Mutating a nanobody against a bacterial universal stress protein

The target is a bacterial protein of the universal stress protein family.

Target sequence: MFERILYPTDFSDVSKKAMGYVKQLKDAGAKEVTVLHVIDERSLTGSVHEVFIDFMAVENELRKIADEECGKLVAQFLEKGLNAKFRIEKGIPFLEILKVSKEEKSSIIVIGSHGKSNIEEMLLGSVSEAVIRKADQPVLVVKR

Starting nanobody sequence: EVQLVESGGGLVQAGGSLRLSCVASGIKSDMRFVAWYRQPPGNERDWVATIVGSITIAADSVKGRFTVSRDNAKNTLYLQMNSLEPEDTATYYCWDNSLDIWGQGTLVTVSS

In silico complex, binder last:
Amino acid sequence: MFERILYPTDFSDVSKKAMGYVKQLKDAGAKEVTVLHVIDERSLTGSVHEVFIDFMAVENELRKIADEECGKLVAQFLEKGLNAKFRIEKGIPFLEILKVSKEEKSSIIVIGSHGKSNIEEMLLGSVSEAVIRKADQPVLVVKR
Amino acid sequence: EVQLVESGGGLVQAGGSLRLSCVASGIKSDMRFVAWYRQPPGNERDWVATIVGSITIAADSVKGRFTVSRDNAKNTLYLQMNSLEPEDTATYYCWDNSLDIWGQGTLVTVSS
Repeated sequence: MFERILYPTDFSDVSKKAMGYVKQLKDAGAKEVTVLHVIDERSLTGSVHEVFIDFMAVENELRKIADEECGKLVAQFLEKGLNAKFRIEKGIPFLEILKVSKEEKSSIIVIGSHGKSNIEEMLLGSVSEAVIRKADQPVLVVKR
Repeated sequence: EVQLVESGGGLVQAGGSLRLSCVASGIKSDMRFVAWYRQPPGNERDWVATIVGSITIAADSVKGRFTVSRDNAKNTLYLQMNSLEPEDTATYYCWDNSLDIWGQGTLVTVSS
């Protein structure tokens, strides 16, 4: 039923809580997890000052950080007996989540209710809201 | 064209050792997330060991007996297999996460 999990993460505390539920889905028949991190392309073009900014160097640093963090998550899933891989994509987060979910033929998406940029008072982050509304498969939302 | 090529398999007696190699060619892969899997005769492919970043991890069934390592300069992934048992008989495959490809496999046969 939940054999193929897509686990998008921005490495926030809420998304790390979601990891615990991904692990528990192993007991419900999950076999594979794809860890997905999306580098928000809008943050790579968000500088507005006149100073030259090497956006390739910024992207490379973000990819290095994501690679290290995704590797830690993969190791934990492998220890739990879940086959695991990761993907690092660049784009608009909810669009990439939906795209990758189709490519990986995910049976469930597990996401946190909020991301790093969401304020404390919000009930649901914009990425999570868009994924819930537009995904074709079950979405398990893990609350703060 | 990108290929992963395994080598080093063969026939070995129980208690023996083998070292498998996997070389990536074609596209420059830094082998940041690479793994060994094995497929015993008539069974599904099972995970053996993984290197991801600086982390190495192995399945409980081979922990302490198998060691995975990587030579970045040679783009080569290794699997050192010690204290081999007949249950380790399988075709061993390497896999690269960024390329999402498998090698052709190398057969390991452990005789009792």

All structures and effects on binding described here are computed predictions, not laboratory measurements.

The first candidate changes binder phenylalanine 33 to tryptophan, in CDR1 (numbering runs sequentially along each chain). Predicted binding is severely impaired. In the starting design, Phe33 rests against target Val74, Lys85 and Phe86, whereas the mutant cannot be placed on the target with confidence. The larger ring may not fit between the target's helix and strand. The starting design remains the parent sequence, the best so far and the basis for further mutation.

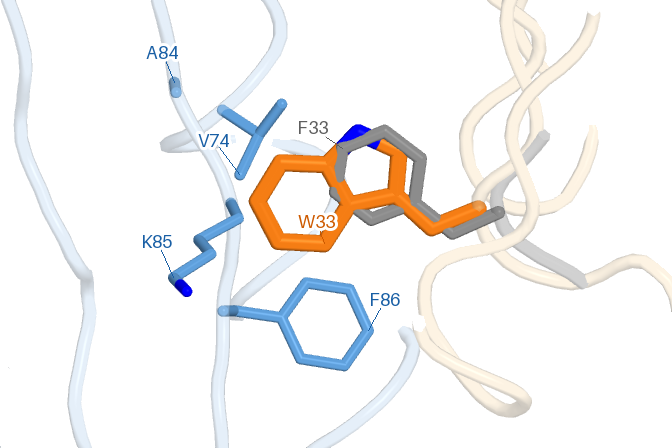
Phenylalanine 33 (gray) to tryptophan (orange), overlaid on the parent's pose, with target Val74, Ala84, Lys85 and Phe86 in blue. These views use one predicted model apiece and draw its polar contacts as dashes; the text follows the consensus of the predictions, so the two can differ.

The next candidate combines arginine 32 to lysine and phenylalanine 33 to serine in CDR1 with asparagine 97 to serine in CDR3. This mutant is expected to bind far less avidly than the parent sequence. In the parent, alongside the Phe33 packing, Arg32 forms a salt bridge with target Asp67 and Asn97 hydrogen-bonds to the backbone of target Phe86. Replacing all three leaves no reliable pose, and no single mutation can be blamed.

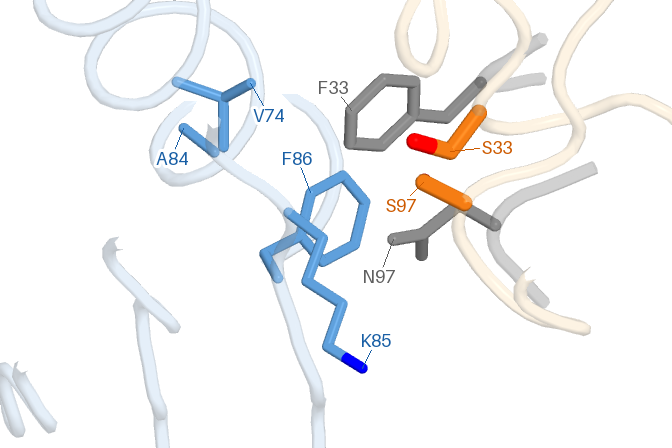
Phenylalanine 33 and asparagine 97 to serine, with target Val74, Ala84, Lys85 and Phe86.

For threonine 50 to alanine, in CDR2, the computed outcome is positive for binding. Thr50 lies against target Leu78, which alanine only grazes. However, binder Phe33 now reaches target Leu78 and Ala84, and framework Tyr37 meets target Asn83. The smaller side chain probably lets its neighbors settle closer. Ala50 is carried forward.

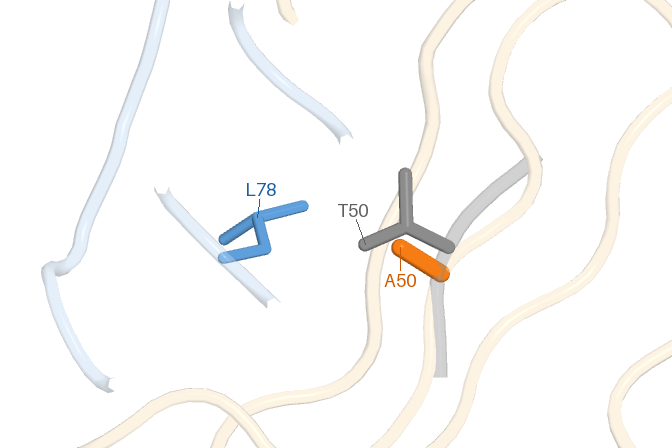
Threonine 50 to alanine, with target Leu78.

With alanine 58 to glutamate, also in CDR2, the variant is predicted to bind tighter than the parent sequence. Neither residue makes lasting contact with the target, so the contacts do not explain the gain. Glu58 joins the parent sequence.

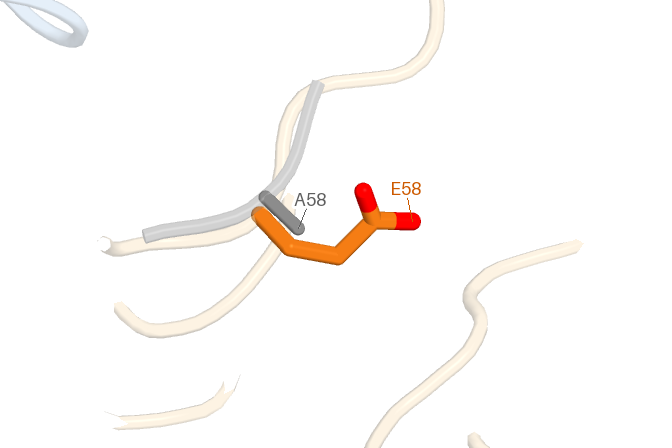
Alanine 58 to glutamate, with no target residue close enough to draw.

When phenylalanine 33 changes to leucine, modelled binding is greatly impaired. Phe33 by now touches target Val74, Leu78, Ala84, Lys85 and Phe86, while the leucine mutant finds no dependable pose. Hydrophobic character alone seems insufficient to replace the broad, flat ring, and Phe33 stays.

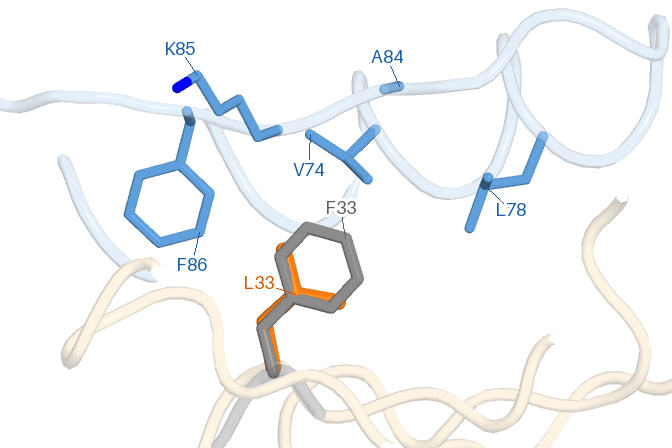
Phenylalanine 33 to leucine, with target Val74, Leu78, Ala84, Lys85 and Phe86.

The isoleucine 57 to tyrosine mutant, altered in CDR2, is expected to bind less avidly than the parent sequence. Both side chains lie against Ala75 and Glu79 on the target helix, so the contacts offer no clear reason for the loss. Ile57 is retained.

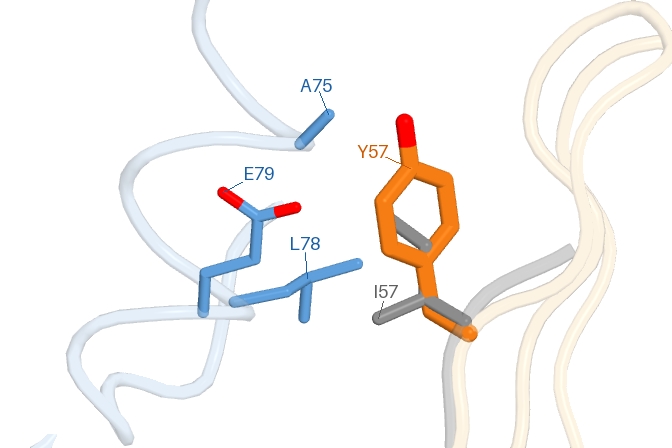
Isoleucine 57 to tyrosine, with target Ala75, Leu78 and Glu79.

Another candidate joins valine 52 to isoleucine in CDR2 with serine 98 to aspartate and leucine 99 to glutamate in CDR3. The computed effect on binding is favorable. Val52 touches target Gly71, and the longer Ile52 reaches Ala75 as well, while framework Trp47 gains a hydrogen bond to the backbone of target Leu78. Ser98 and Leu99 have no steady partners; nor does Glu99, and Asp98 sits near the like charge of target Asp67. Better packing on the helix is a plausible cause, but no mutation is tested alone. All three enter the parent sequence.

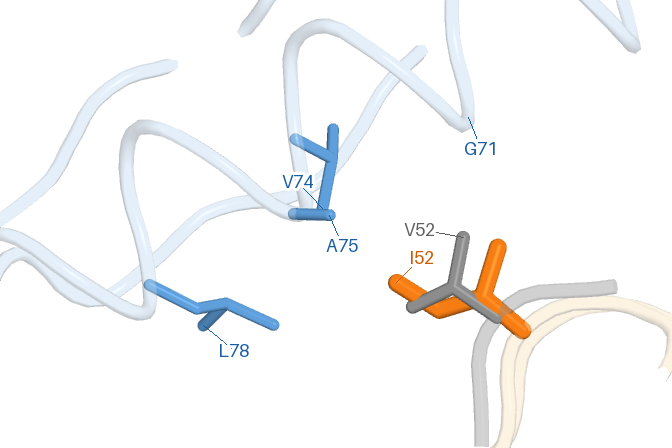
Valine 52 to isoleucine, with target Gly71, Val74, Ala75 and Leu78.

On this updated parent, the phenylalanine 33 to leucine variant is predicted to bind much more weakly. Leucine keeps the ring's contacts with target Val74 and Phe86 but loses Leu78 and Ala84, suggesting that it underfills the patch. In the framework, Arg45 loses a backbone hydrogen bond to target Asn83, while Glu44 gains a salt bridge to target Lys31. The mutation is dropped.

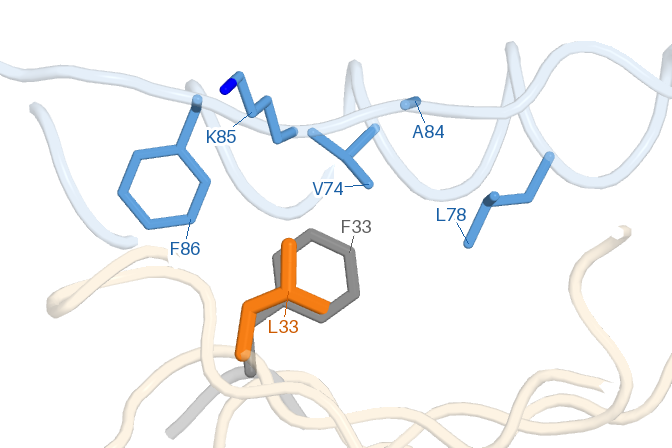
Phenylalanine 33 to leucine, beside target Val74, Leu78, Ala84, Lys85 and Phe86.

Under methionine 31 to glycine in CDR1, with glycine 53 to arginine and isoleucine 57 to tyrosine in CDR2, predicted binding is roughly preserved. Position 31 has no stable contact either way. Arg53 adds a salt bridge to target Asp67 and packs against Glu68, but binder Arg32 loses its own bridge to Asp67, so the exchange may bring little. Tyr57 keeps target Ala75 and trades Leu78 for Glu79. The parent sequence is unchanged.

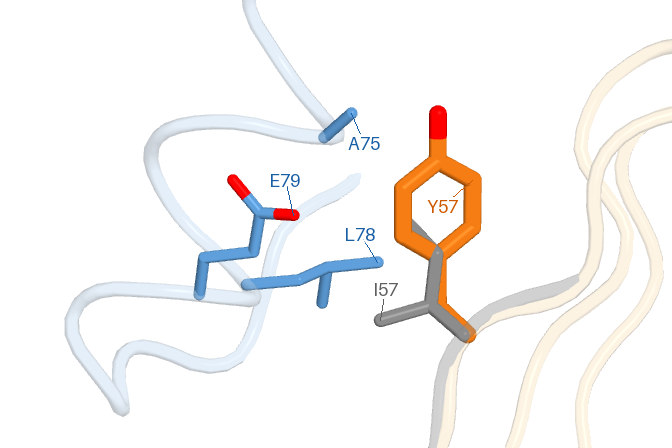
Isoleucine 57 to tyrosine, beside target Ala75, Leu78 and Glu79.

The phenylalanine 33 to arginine mutant is expected to bind far less avidly than the parent sequence. The ring covers target Val74, Leu78, Ala84 and Phe86, and with arginine no convincing pose emerges. Burying a charge among these nonpolar residues is probably costly. Phe33 is kept.

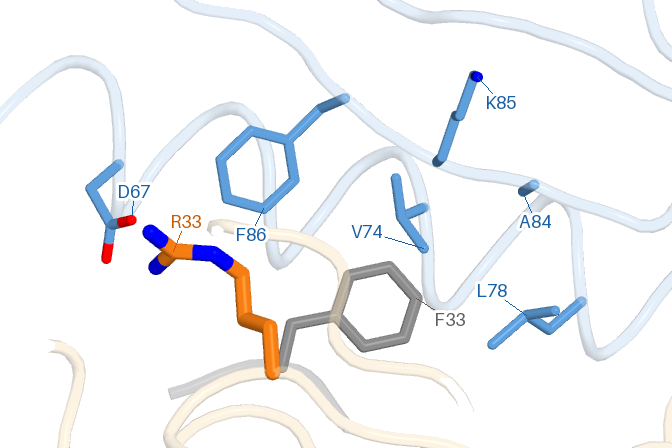
Phenylalanine 33 to arginine, overlaid on the parent's pose, with target Asp67, Val74, Leu78, Ala84, Lys85 and Phe86.

For phenylalanine 33 to leucine together with glycine 53 to arginine and isoleucine 55 to lysine in CDR2, the computed outcome is negative for binding. Of the ring's partners, Leu33 retains only target Phe86. Arg53 and Glu44 gain salt bridges to target Asp67 and Lys31, respectively, and position 55 has no regular partner before or after. The loss is smaller than with leucine alone, so the CDR2 pair may partly compensate. None of the three is kept.

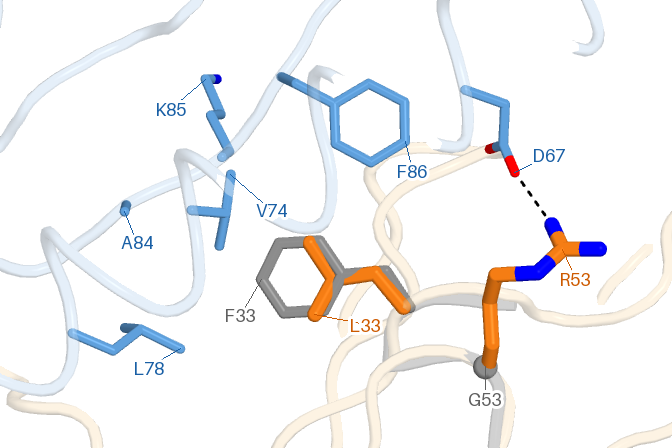
Phenylalanine 33 to leucine and glycine 53 to arginine, with target Asp67, Val74, Leu78, Ala84, Lys85 and Phe86.

A candidate carrying phenylalanine 33 to valine, isoleucine 57 to tyrosine and, in CDR3, aspartate 100 to serine is predicted to bind far more weakly. It removes the aromatic ring, the isoleucine lying on target Ala75 and Leu78, and the charge paired with target Lys85. Its placement is uncertain and the three effects cannot be separated. The parent sequence stands.

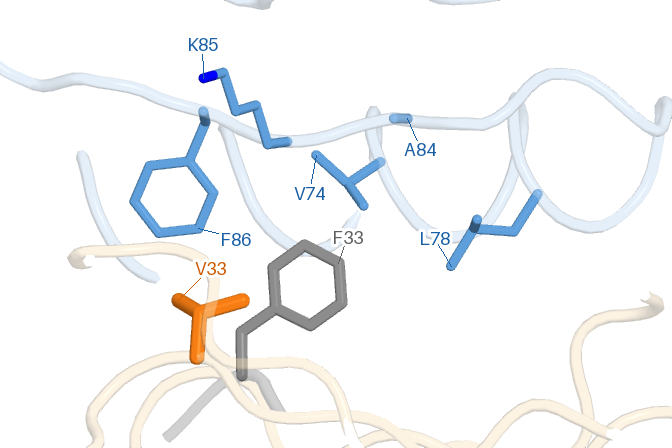
Phenylalanine 33 to valine, with target Val74, Leu78, Ala84, Lys85 and Phe86.

With aspartate 30 to serine, in CDR1, modelled binding is essentially preserved. Neither side chain consistently engages the target, which may explain why the charge is dispensable. The mutation is not adopted.

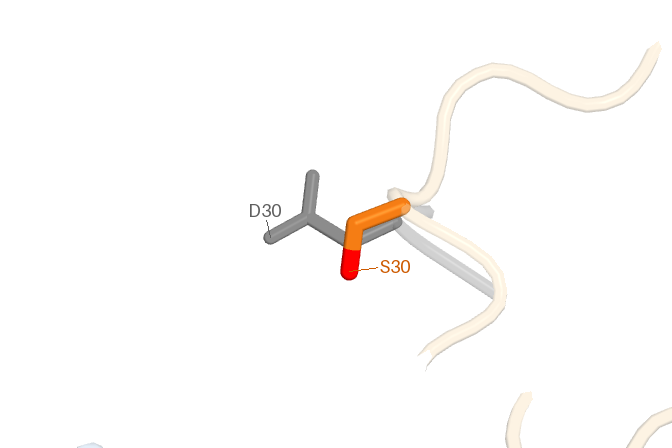
Aspartate 30 to serine, with no target residue close enough to draw.

The serine 54 to glutamate mutant, altered in CDR2, is expected to bind about as well as the parent sequence. Position 54 holds no lasting contact in either form. Binder Glu44 gains a salt bridge to target Lys31 without evident benefit, and Ser54 stays.

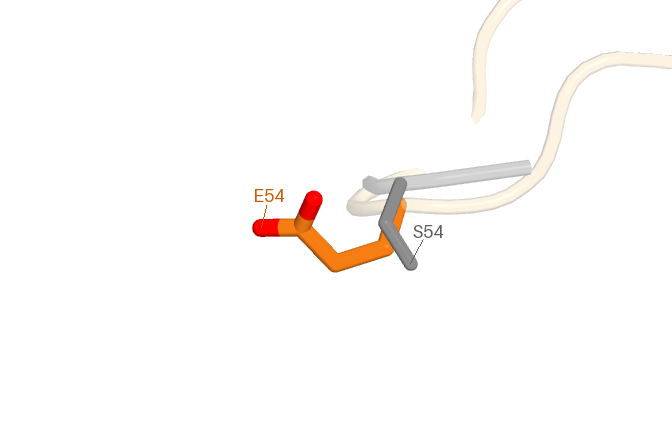
Serine 54 to glutamate, with no target residue near enough to show.

For isoleucine 52 to tryptophan, the computed outcome is strongly negative for binding. Tryptophan keeps target Gly71 and Ala75, adds Val74 and Phe86, and hydrogen-bonds to the Gly71 backbone. Meanwhile, binder Phe33 loses target Val74, Leu78 and Ala84 and meets Asp67 instead. The bulky indole apparently displaces Phe33, so contacts gained by one residue come at another's expense. Ile52 is retained.

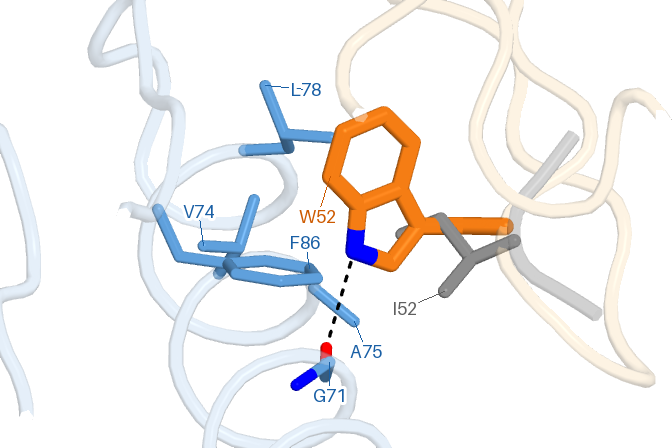
Isoleucine 52 to tryptophan, with target Gly71, Val74, Ala75, Leu78 and Phe86.

The best design overall carries threonine 50 to alanine, valine 52 to isoleucine, alanine 58 to glutamate, serine 98 to aspartate and leucine 99 to glutamate. It is predicted to bind far better than the start, with a confidently modelled interface.

Final nanobody sequence: EVQLVESGGGLVQAGGSLRLSCVASGIKSDMRFVAWYRQPPGNERDWVAAIIGSITIEADSVKGRFTVSRDNAKNTLYLQMNSLEPEDTATYYCWDNDEDIWGQGTLVTVSS

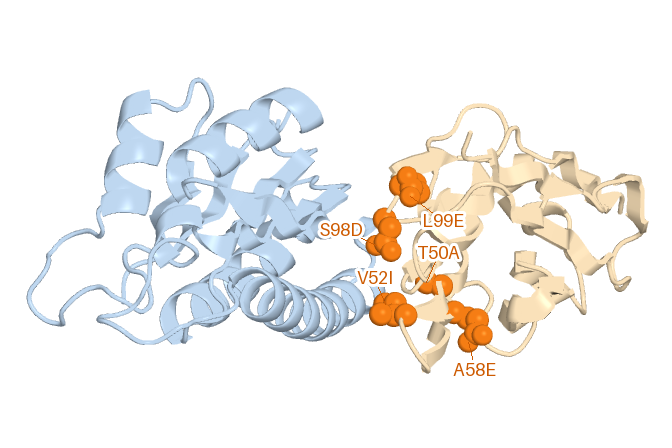
The final complex, with the target in pale blue, the binder in pale orange and side chains that differ from the start as orange spheres.

Above all, the predictions favor phenylalanine at binder position 33, covering target Val74, Leu78, Ala84 and Phe86. Around it they favor a small alanine at 50 and medium aliphatic side chains at 52 and 57, along the target helix. Glutamate at 58 also helps, for reasons the contacts do not reveal.

The favored design pairs binder Arg32 with target Asp67, binder Trp95 and Asp100 with target Lys85, and binder Asn97 with the backbone of target Phe86. Framework Tyr37, Arg45, Asp46 and Trp47 gather around target Asn83. None of these binder residues is mutated alone, so their individual value is uncertain.

The predictions argue against replacing Phe33, against crowding it with tryptophan at 52 and, less strongly, against tyrosine at 57. In these models, extra salt bridges do not make up for disturbed packing on the target's hydrophobic patch.